# Tuning a nanobody against bacterial RaiA

A tyrosine near the start of a helix, with aspartates and glutamates close around it, is the landmark of one patch on RaiA, the bacterial ribosome-associated translation inhibitor. The nanobody followed here is modelled against that patch, which also takes in a second helix and the neighbouring loops.

The target sequence: MRLTTLKATNMELTDAIRAYVDEKIEQLRRICGDFDPADDLKMEVGKSTQHHAKGPYYHAEMHLVLPGKELRAVHEGEDLYEAIDNVKDQLRRQIKEYKDRLKDKSQRASRPGKE

The starting nanobody: QVQLQESGGGLVQPGSSLRLSCAASGFDFEEHYMHWVRQAPGKGPEWVSIILRKGYRTNYATSVKGRFSISRDNPSKTLYLQMNSLRPEDSAVYYCARDDGGDPIEGEFSPEGGYRGQGTQVTVSS

Residues are numbered sequentially along each chain, not by an antibody scheme. Every structure here is computed, and every effect on binding is a prediction model's judgement of the interface, not a measurement.

The landmark is RaiA's Tyr81, and at the start the nanobody's Tyr33 and Ile50 both lean against it. From the framework, Trp47 covers the target's Asp15, Ala16 and Ala19, while Lys65 pairs with its Glu23. Each mutant is made from the parent sequence, meaning the best design up to that point.

Mutant 1. R57K, in CDR2, is predicted to bind better. The nanobody's arginine forms a salt bridge with RaiA's Asp85, and the lysine keeps it. The smaller charged group may fit more comfortably beside this helix, though the contacts alone don't explain the gain. R57K joins the parent sequence.

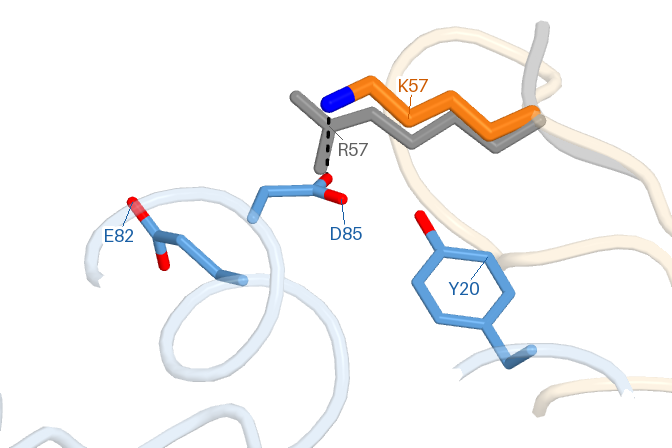
R57K near RaiA's Tyr20, Glu82 and Asp85, with the old side chain in gray, the new one in orange and target residues in blue. These views use one predicted model apiece and draw its polar contacts as dashes; the text goes by what most predictions agree on, which may be fewer bonds.

Mutant 2. Y33F/L52V ranks far lower. In the parent sequence, Tyr33 of CDR1 hydrogen-bonds to RaiA's Asp79 and rests against Asp79 and Tyr81, while Leu52 of CDR2 lies against the target's Tyr20 and Tyr81. Phenylalanine lacks the hydrogen-bonding hydroxyl, valine has less reach, and the model can no longer place the nanobody with confidence. Either mutation could be responsible.

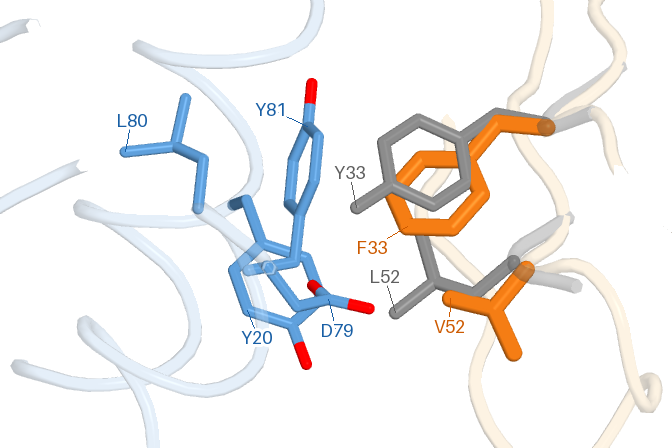
Y33F/L52V laid onto the parent's pose, with RaiA's Tyr20, Asp79, Leu80 and Tyr81.

Mutant 3. With R53I, in CDR2, predicted binding is weaker. The nanobody's Arg53 makes a salt bridge with Asp79 in an acidic loop of the target. Isoleucine offers that loop no charge, which may be why no reliable complex emerges.

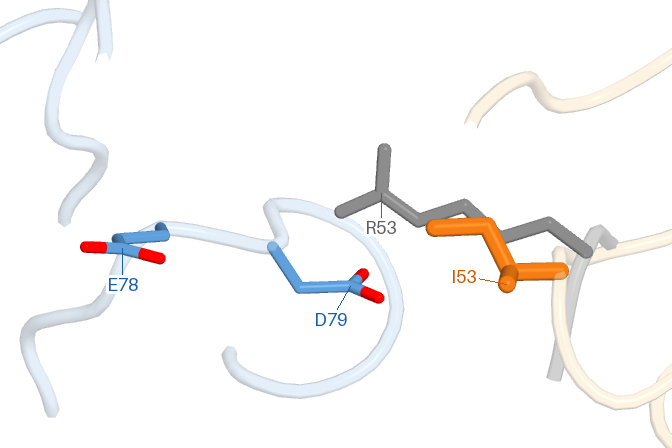
R53I beside the target's Glu78 and Asp79.

Mutant 4. I50W is predicted to be very harmful. Ile50 of CDR2 sits against the ring of RaiA's Tyr81, and with tryptophan there the nanobody's placement becomes uncertain. Both side chains are hydrophobic, so the likely problem is too much bulk for the space.

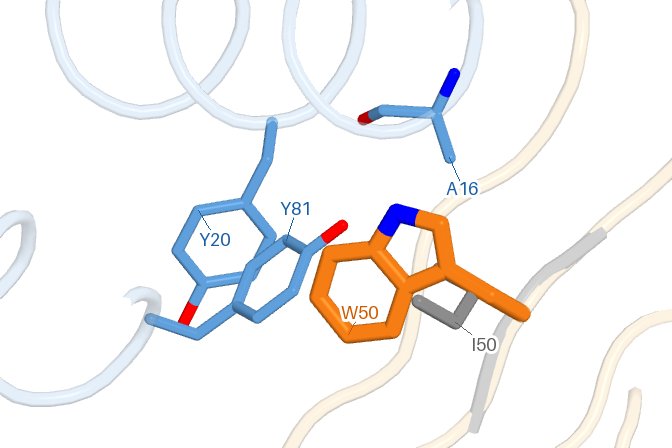
I50W overlaid on the parent's pose, near RaiA's Ala16, Tyr20 and Tyr81.

Mutant 5. L52F ranks lower than the parent sequence. The nanobody's Leu52 touches both Tyr20 and Tyr81 on the target, where another aromatic ring might seem welcome. Yet the model finds no convincing arrangement, perhaps because a flat, rigid ring cannot settle where leucine does.

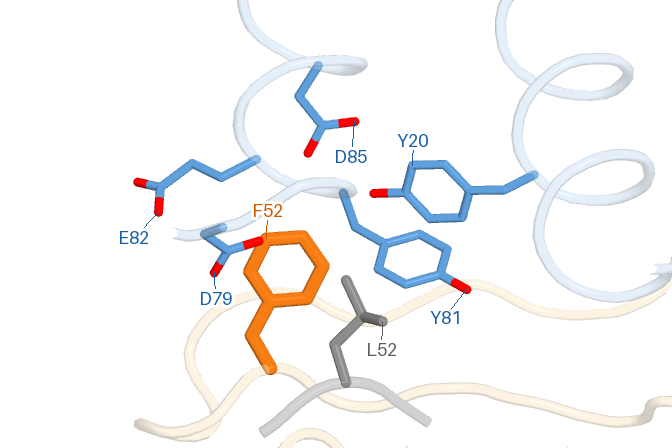
L52F among the target's Tyr20, Asp79, Tyr81, Glu82 and Asp85.

Mutant 6. N59Y/D103H is much less likely to bind, by the model. Asn59 of CDR2 hydrogen-bonds to the backbone of RaiA's Ala19 and nestles against Ala19 and Tyr20. Asp103 of CDR3 touches the target's Thr14, close to the like charge of Glu12. The mutant gives no trustworthy contacts to compare. Tyrosine may be too large for asparagine's close approach to the helix, but the two mutations cannot be separated.

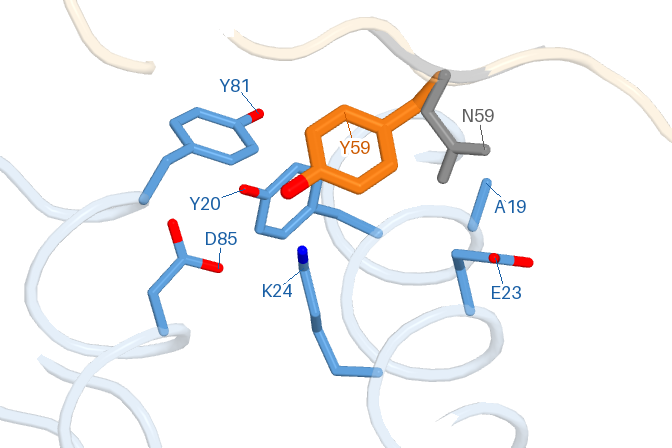
N59Y laid onto the parent's pose, with target residues including Ala19, Tyr20 and Glu23.

Mutant 7. Y33G is predicted to bind far worse. Removing this CDR1 side chain takes away both the group that bonds to RaiA's Asp79 and the ring that meets Tyr81, and the complex is left poorly defined. Glycine may also loosen the loop.

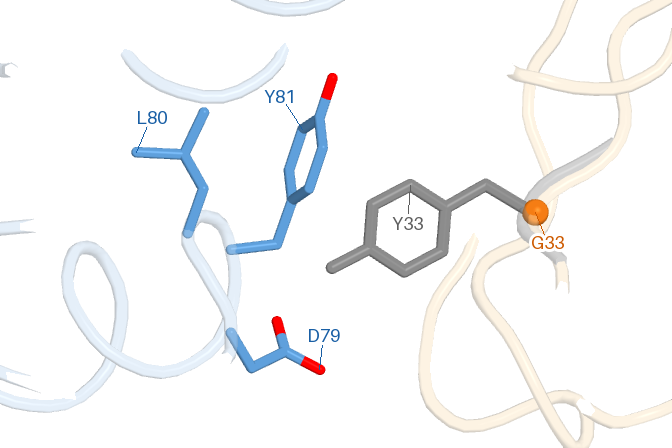
Y33G on the parent's pose, next to RaiA's Asp79, Leu80 and Tyr81.

Mutant 8. For Y33F/I50H, predicted binding is much weaker. The nanobody again loses the hydroxyl that reaches RaiA's Asp79, and a more polar ring replaces the isoleucine against Tyr81. The model cannot settle on a binding position, and both changes are plausible causes.

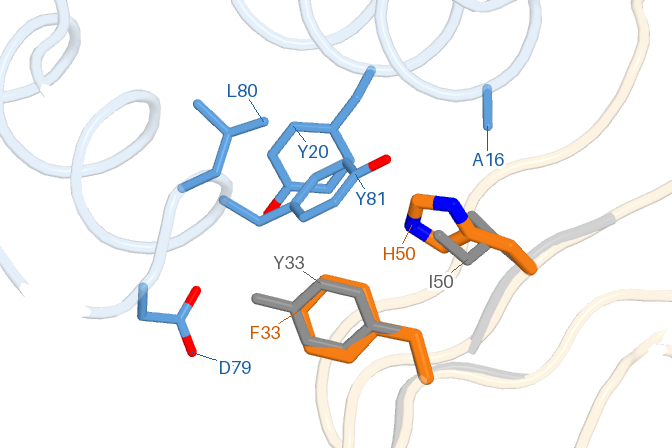
Y33F/I50H superimposed on the parent's pose, with the target's Ala16, Tyr20, Asp79, Leu80 and Tyr81.

Mutant 9. Y33N ranks far higher. Asparagine keeps the hydrogen bond to RaiA's Asp79 while giving up the tyrosine's ring contacts with Asp79 and Tyr81. Nearby, the nanobody's Arg53 trades its salt bridge with Asp79 for one with the target's Glu82, and Lys57 ends up near the like-charged Lys24 of RaiA. Set beside glycine and the phenylalanine-containing mutants, this suggests that position 33 needs a hydrogen-bonding group, and that a compact one lets the surfaces fit better. Y33N is carried forward alongside R57K.

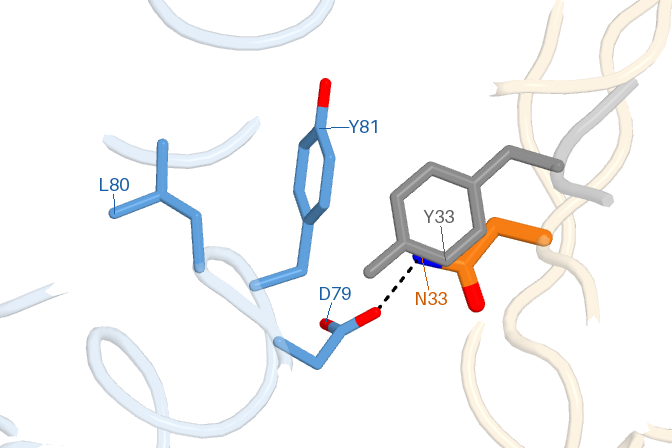
Y33N beside RaiA's Asp79, Leu80 and Tyr81.

Mutant 10. I50K/K57Y is predicted to bind far worse than the new parent sequence. One mutation puts a charge into the hydrophobic contact with RaiA's Tyr81, and the other removes the charge that pairs with its Asp85. Either could account for the lack of a dependable modelled complex.

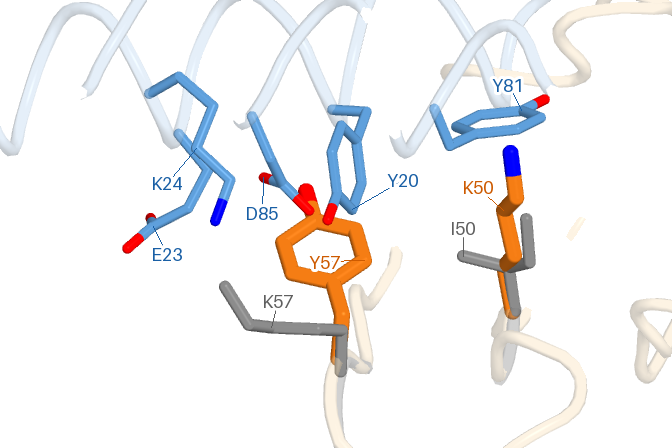
I50K/K57Y laid onto the parent's pose, with the target's Tyr20, Glu23, Lys24, Tyr81 and Asp85.

Mutant 11. K57Y by itself ranks far lower, and the nanobody's position is left in doubt. Tyrosine would relieve any repulsion from RaiA's Lys24, but it cannot form the salt bridge with Asp85. Since arginine and lysine both make that bridge, positive charge appears to be what position 57 needs.

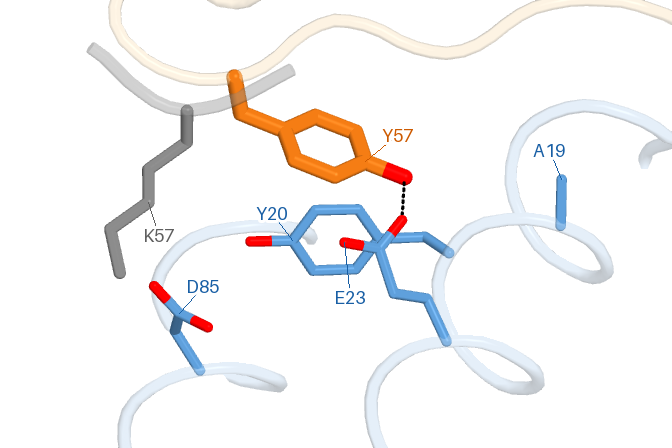
K57Y near RaiA's Ala19, Tyr20, Glu23 and Asp85.

Mutant 12. D99M, in CDR3, is predicted to be harmless, with no real gain. The nanobody's Asp99 only grazes RaiA's Tyr81, and methionine finds no lasting contact. Along the same loop, Asp103 loses its touch on the target's Thr14 but also escapes the like charge of Glu12, changes that may offset each other. The parent sequence stays as it is.

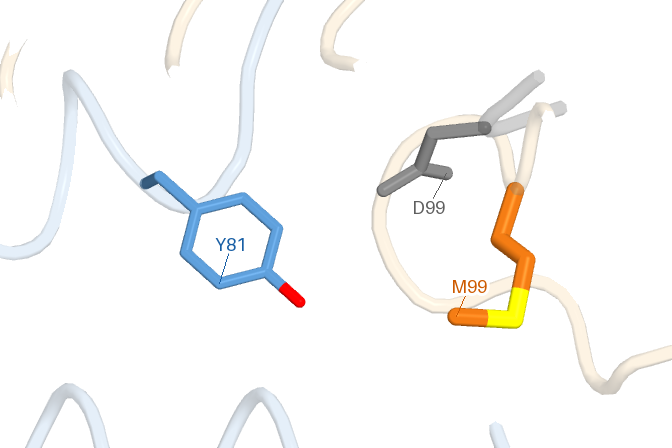
D99M with the target's Tyr81.

Mutant 13. R53N/G102K makes predicted binding much weaker. In the parent sequence, Arg53 forms salt bridges with RaiA's Glu78 and Glu82, whereas asparagine merely brushes Asp79. Position 102 of CDR3 skims the target's Thr14 as either glycine or lysine, and the nanobody's Lys57 is no longer near RaiA's Lys24. The lost salt bridges are the most visible explanation, although replacing a loop glycine may carry its own cost.

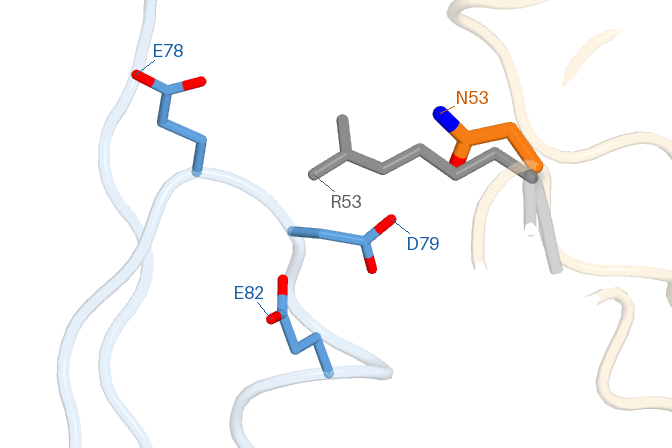
R53N facing RaiA's Glu78, Asp79 and Glu82.

Mutant 14. F109L leaves the ranking about the same. Neither side chain at this CDR3 position makes a consistent contact with RaiA, so exchanging one hydrophobic residue for another probably changes little at the interface. The mutation is not kept.

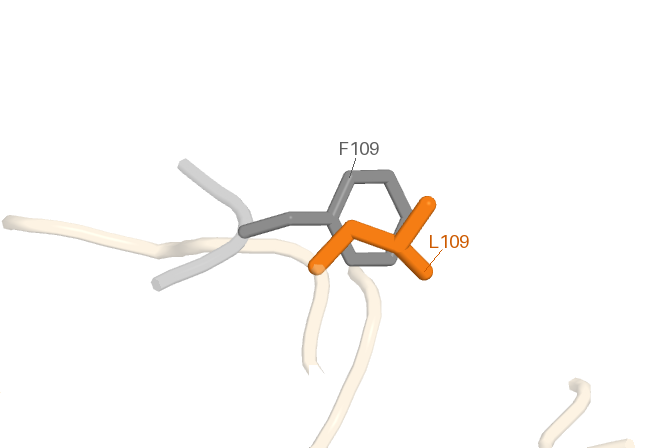
F109L, with no target residue close enough to be drawn.

Mutant 15. By the model, I50D/R53N is far less likely to bind. Aspartate brings a negative charge to the hydrophobic contact with RaiA's Tyr81, on an already acidic surface, while asparagine removes the charge that pairs with the target's Glu78 and Glu82. No clear binding arrangement remains, and the share of each mutation is unknown.

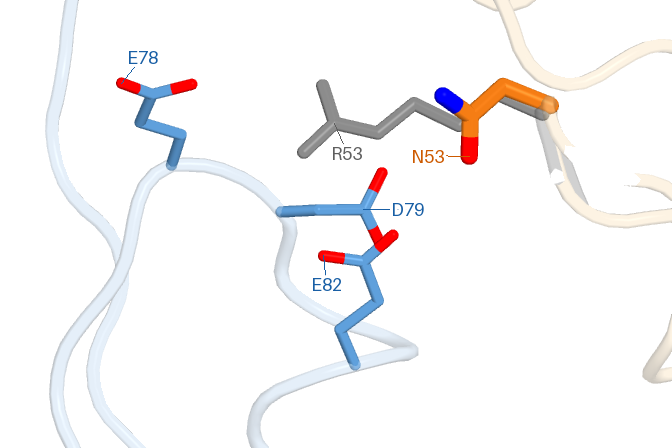
R53N overlaid on the parent's pose, with the target's Glu78, Asp79 and Glu82.

Mutant 16. D99Y is predicted to be harmful. Like methionine at this CDR3 position, tyrosine gives up a faint contact with RaiA's Tyr81 and gains nothing stable. The contacts don't explain why only tyrosine ranks lower, though its stiff ring may disturb the loop.

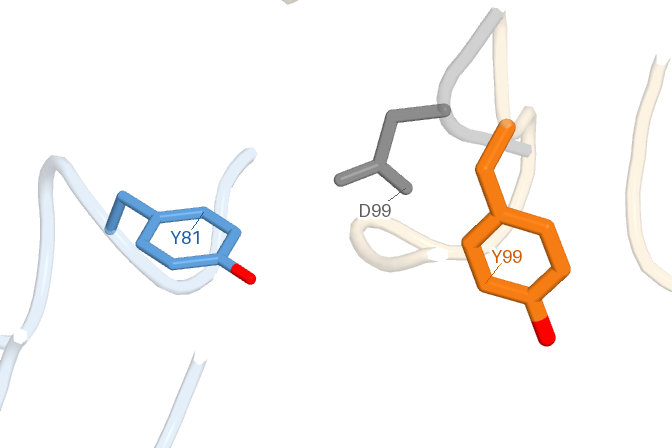
D99Y with RaiA's Tyr81.

Mutant 17. D103G/I105T, both in CDR3, is predicted to bind better. The nanobody's Asp103 touches RaiA's Thr14 but lies near the negative Glu12, whereas Gly103 hydrogen-bonds through its backbone to Tyr81. Thr105 rests against the target's Glu12, where isoleucine has no regular partner. The neighbours respond too: the nanobody's Gly101 forms a backbone-to-backbone hydrogen bond with RaiA's Leu80, the Gly102 backbone bonds to the target's Tyr58, and Leu52 regains contact with its Tyr20. Less repulsion and more flexibility plausibly let the loop lie closer, though neither mutation is tested alone. Both enter the parent sequence.

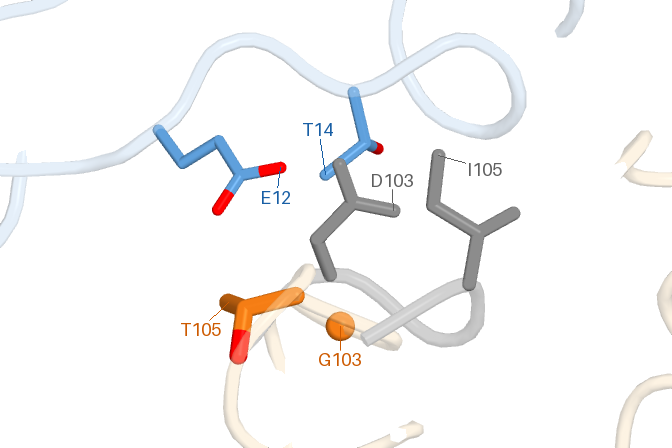
D103G/I105T near RaiA's Glu12 and Thr14, with the old nanobody laid onto the new pose.

Mutant 18. I50T/G101A ranks lower. In CDR2, threonine loses the isoleucine's contact with RaiA's Tyr81 and only just reaches Ala16. In CDR3, alanine loses the backbone bond to the target's Leu80, making glancing contacts with Tyr58 and Glu78, and the bond from the nanobody's Gly103 to Tyr81 also disappears. Even a methyl group may be too much for this stretch of loop, but either mutation could drive the drop.

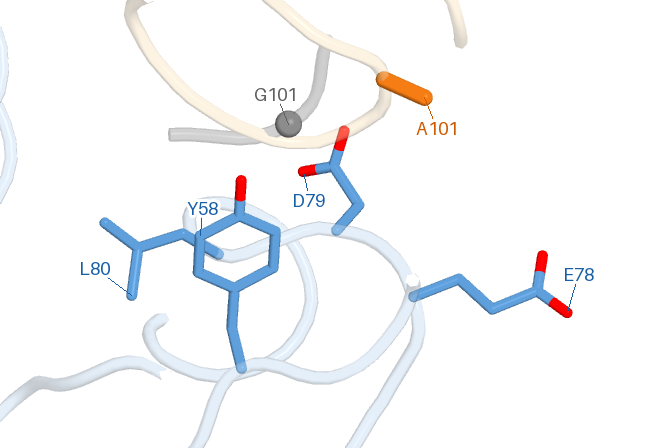
G101A among the target's Tyr58, Glu78, Asp79 and Leu80.

The best design overall is mutant 17, which carries Y33N/R57K/D103G/I105T. It ranks far higher than the starting nanobody, and its interface is predicted with confidence.

The final sequence: QVQLQESGGGLVQPGSSLRLSCAASGFDFEEHNMHWVRQAPGKGPEWVSIILRKGYKTNYATSVKGRFSISRDNPSKTLYLQMNSLRPEDSAVYYCARDDGGGPTEGEFSPEGGYRGQGTQVTVSS

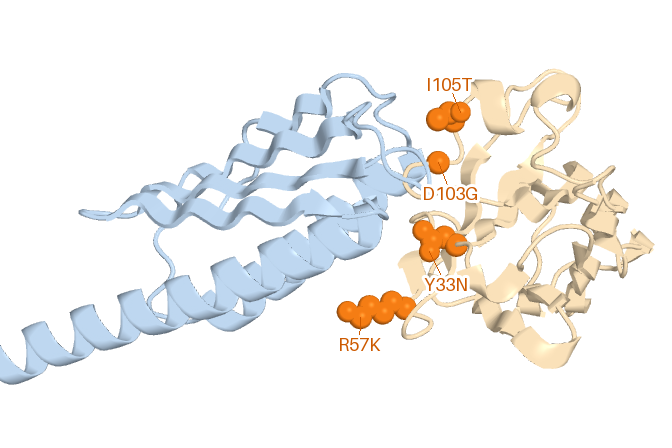
The whole final complex, with RaiA in pale blue, the nanobody in pale orange and the side chains that differ from the start as orange spheres.

So what does RaiA want from a binder? At the centre, the predictions favor medium-sized aliphatic side chains: Ile50 against the target's Tyr81, and Leu52 against its Tyr20 and Tyr81. Around them they favor positive charges facing the acidic rim, with Arg53 reaching RaiA's Glu78 and Glu82, and Lys57 its Asp85. Position 33 does best with a small polar side chain, asparagine, that hydrogen-bonds to the target's Asp79.

In CDR3, the favored design uses glycines 101 to 103 to make backbone hydrogen bonds with RaiA's Leu80, Tyr58 and Tyr81, and sets Thr105 against its Glu12. The nanobody's Trp47, Asn59 and Lys65 hold the target helix from Asp15 to Glu23 in the model, although none is mutated alone.

The predictions argue against large rings at binder positions 50, 52 and 99, against losing the charge at 53 or 57, and against a residue at 33 whose side chain cannot hydrogen-bond. Polar or charged residues at 50, a side chain at 101 and an acid at 103 also look best avoided, though that evidence comes only from paired mutations.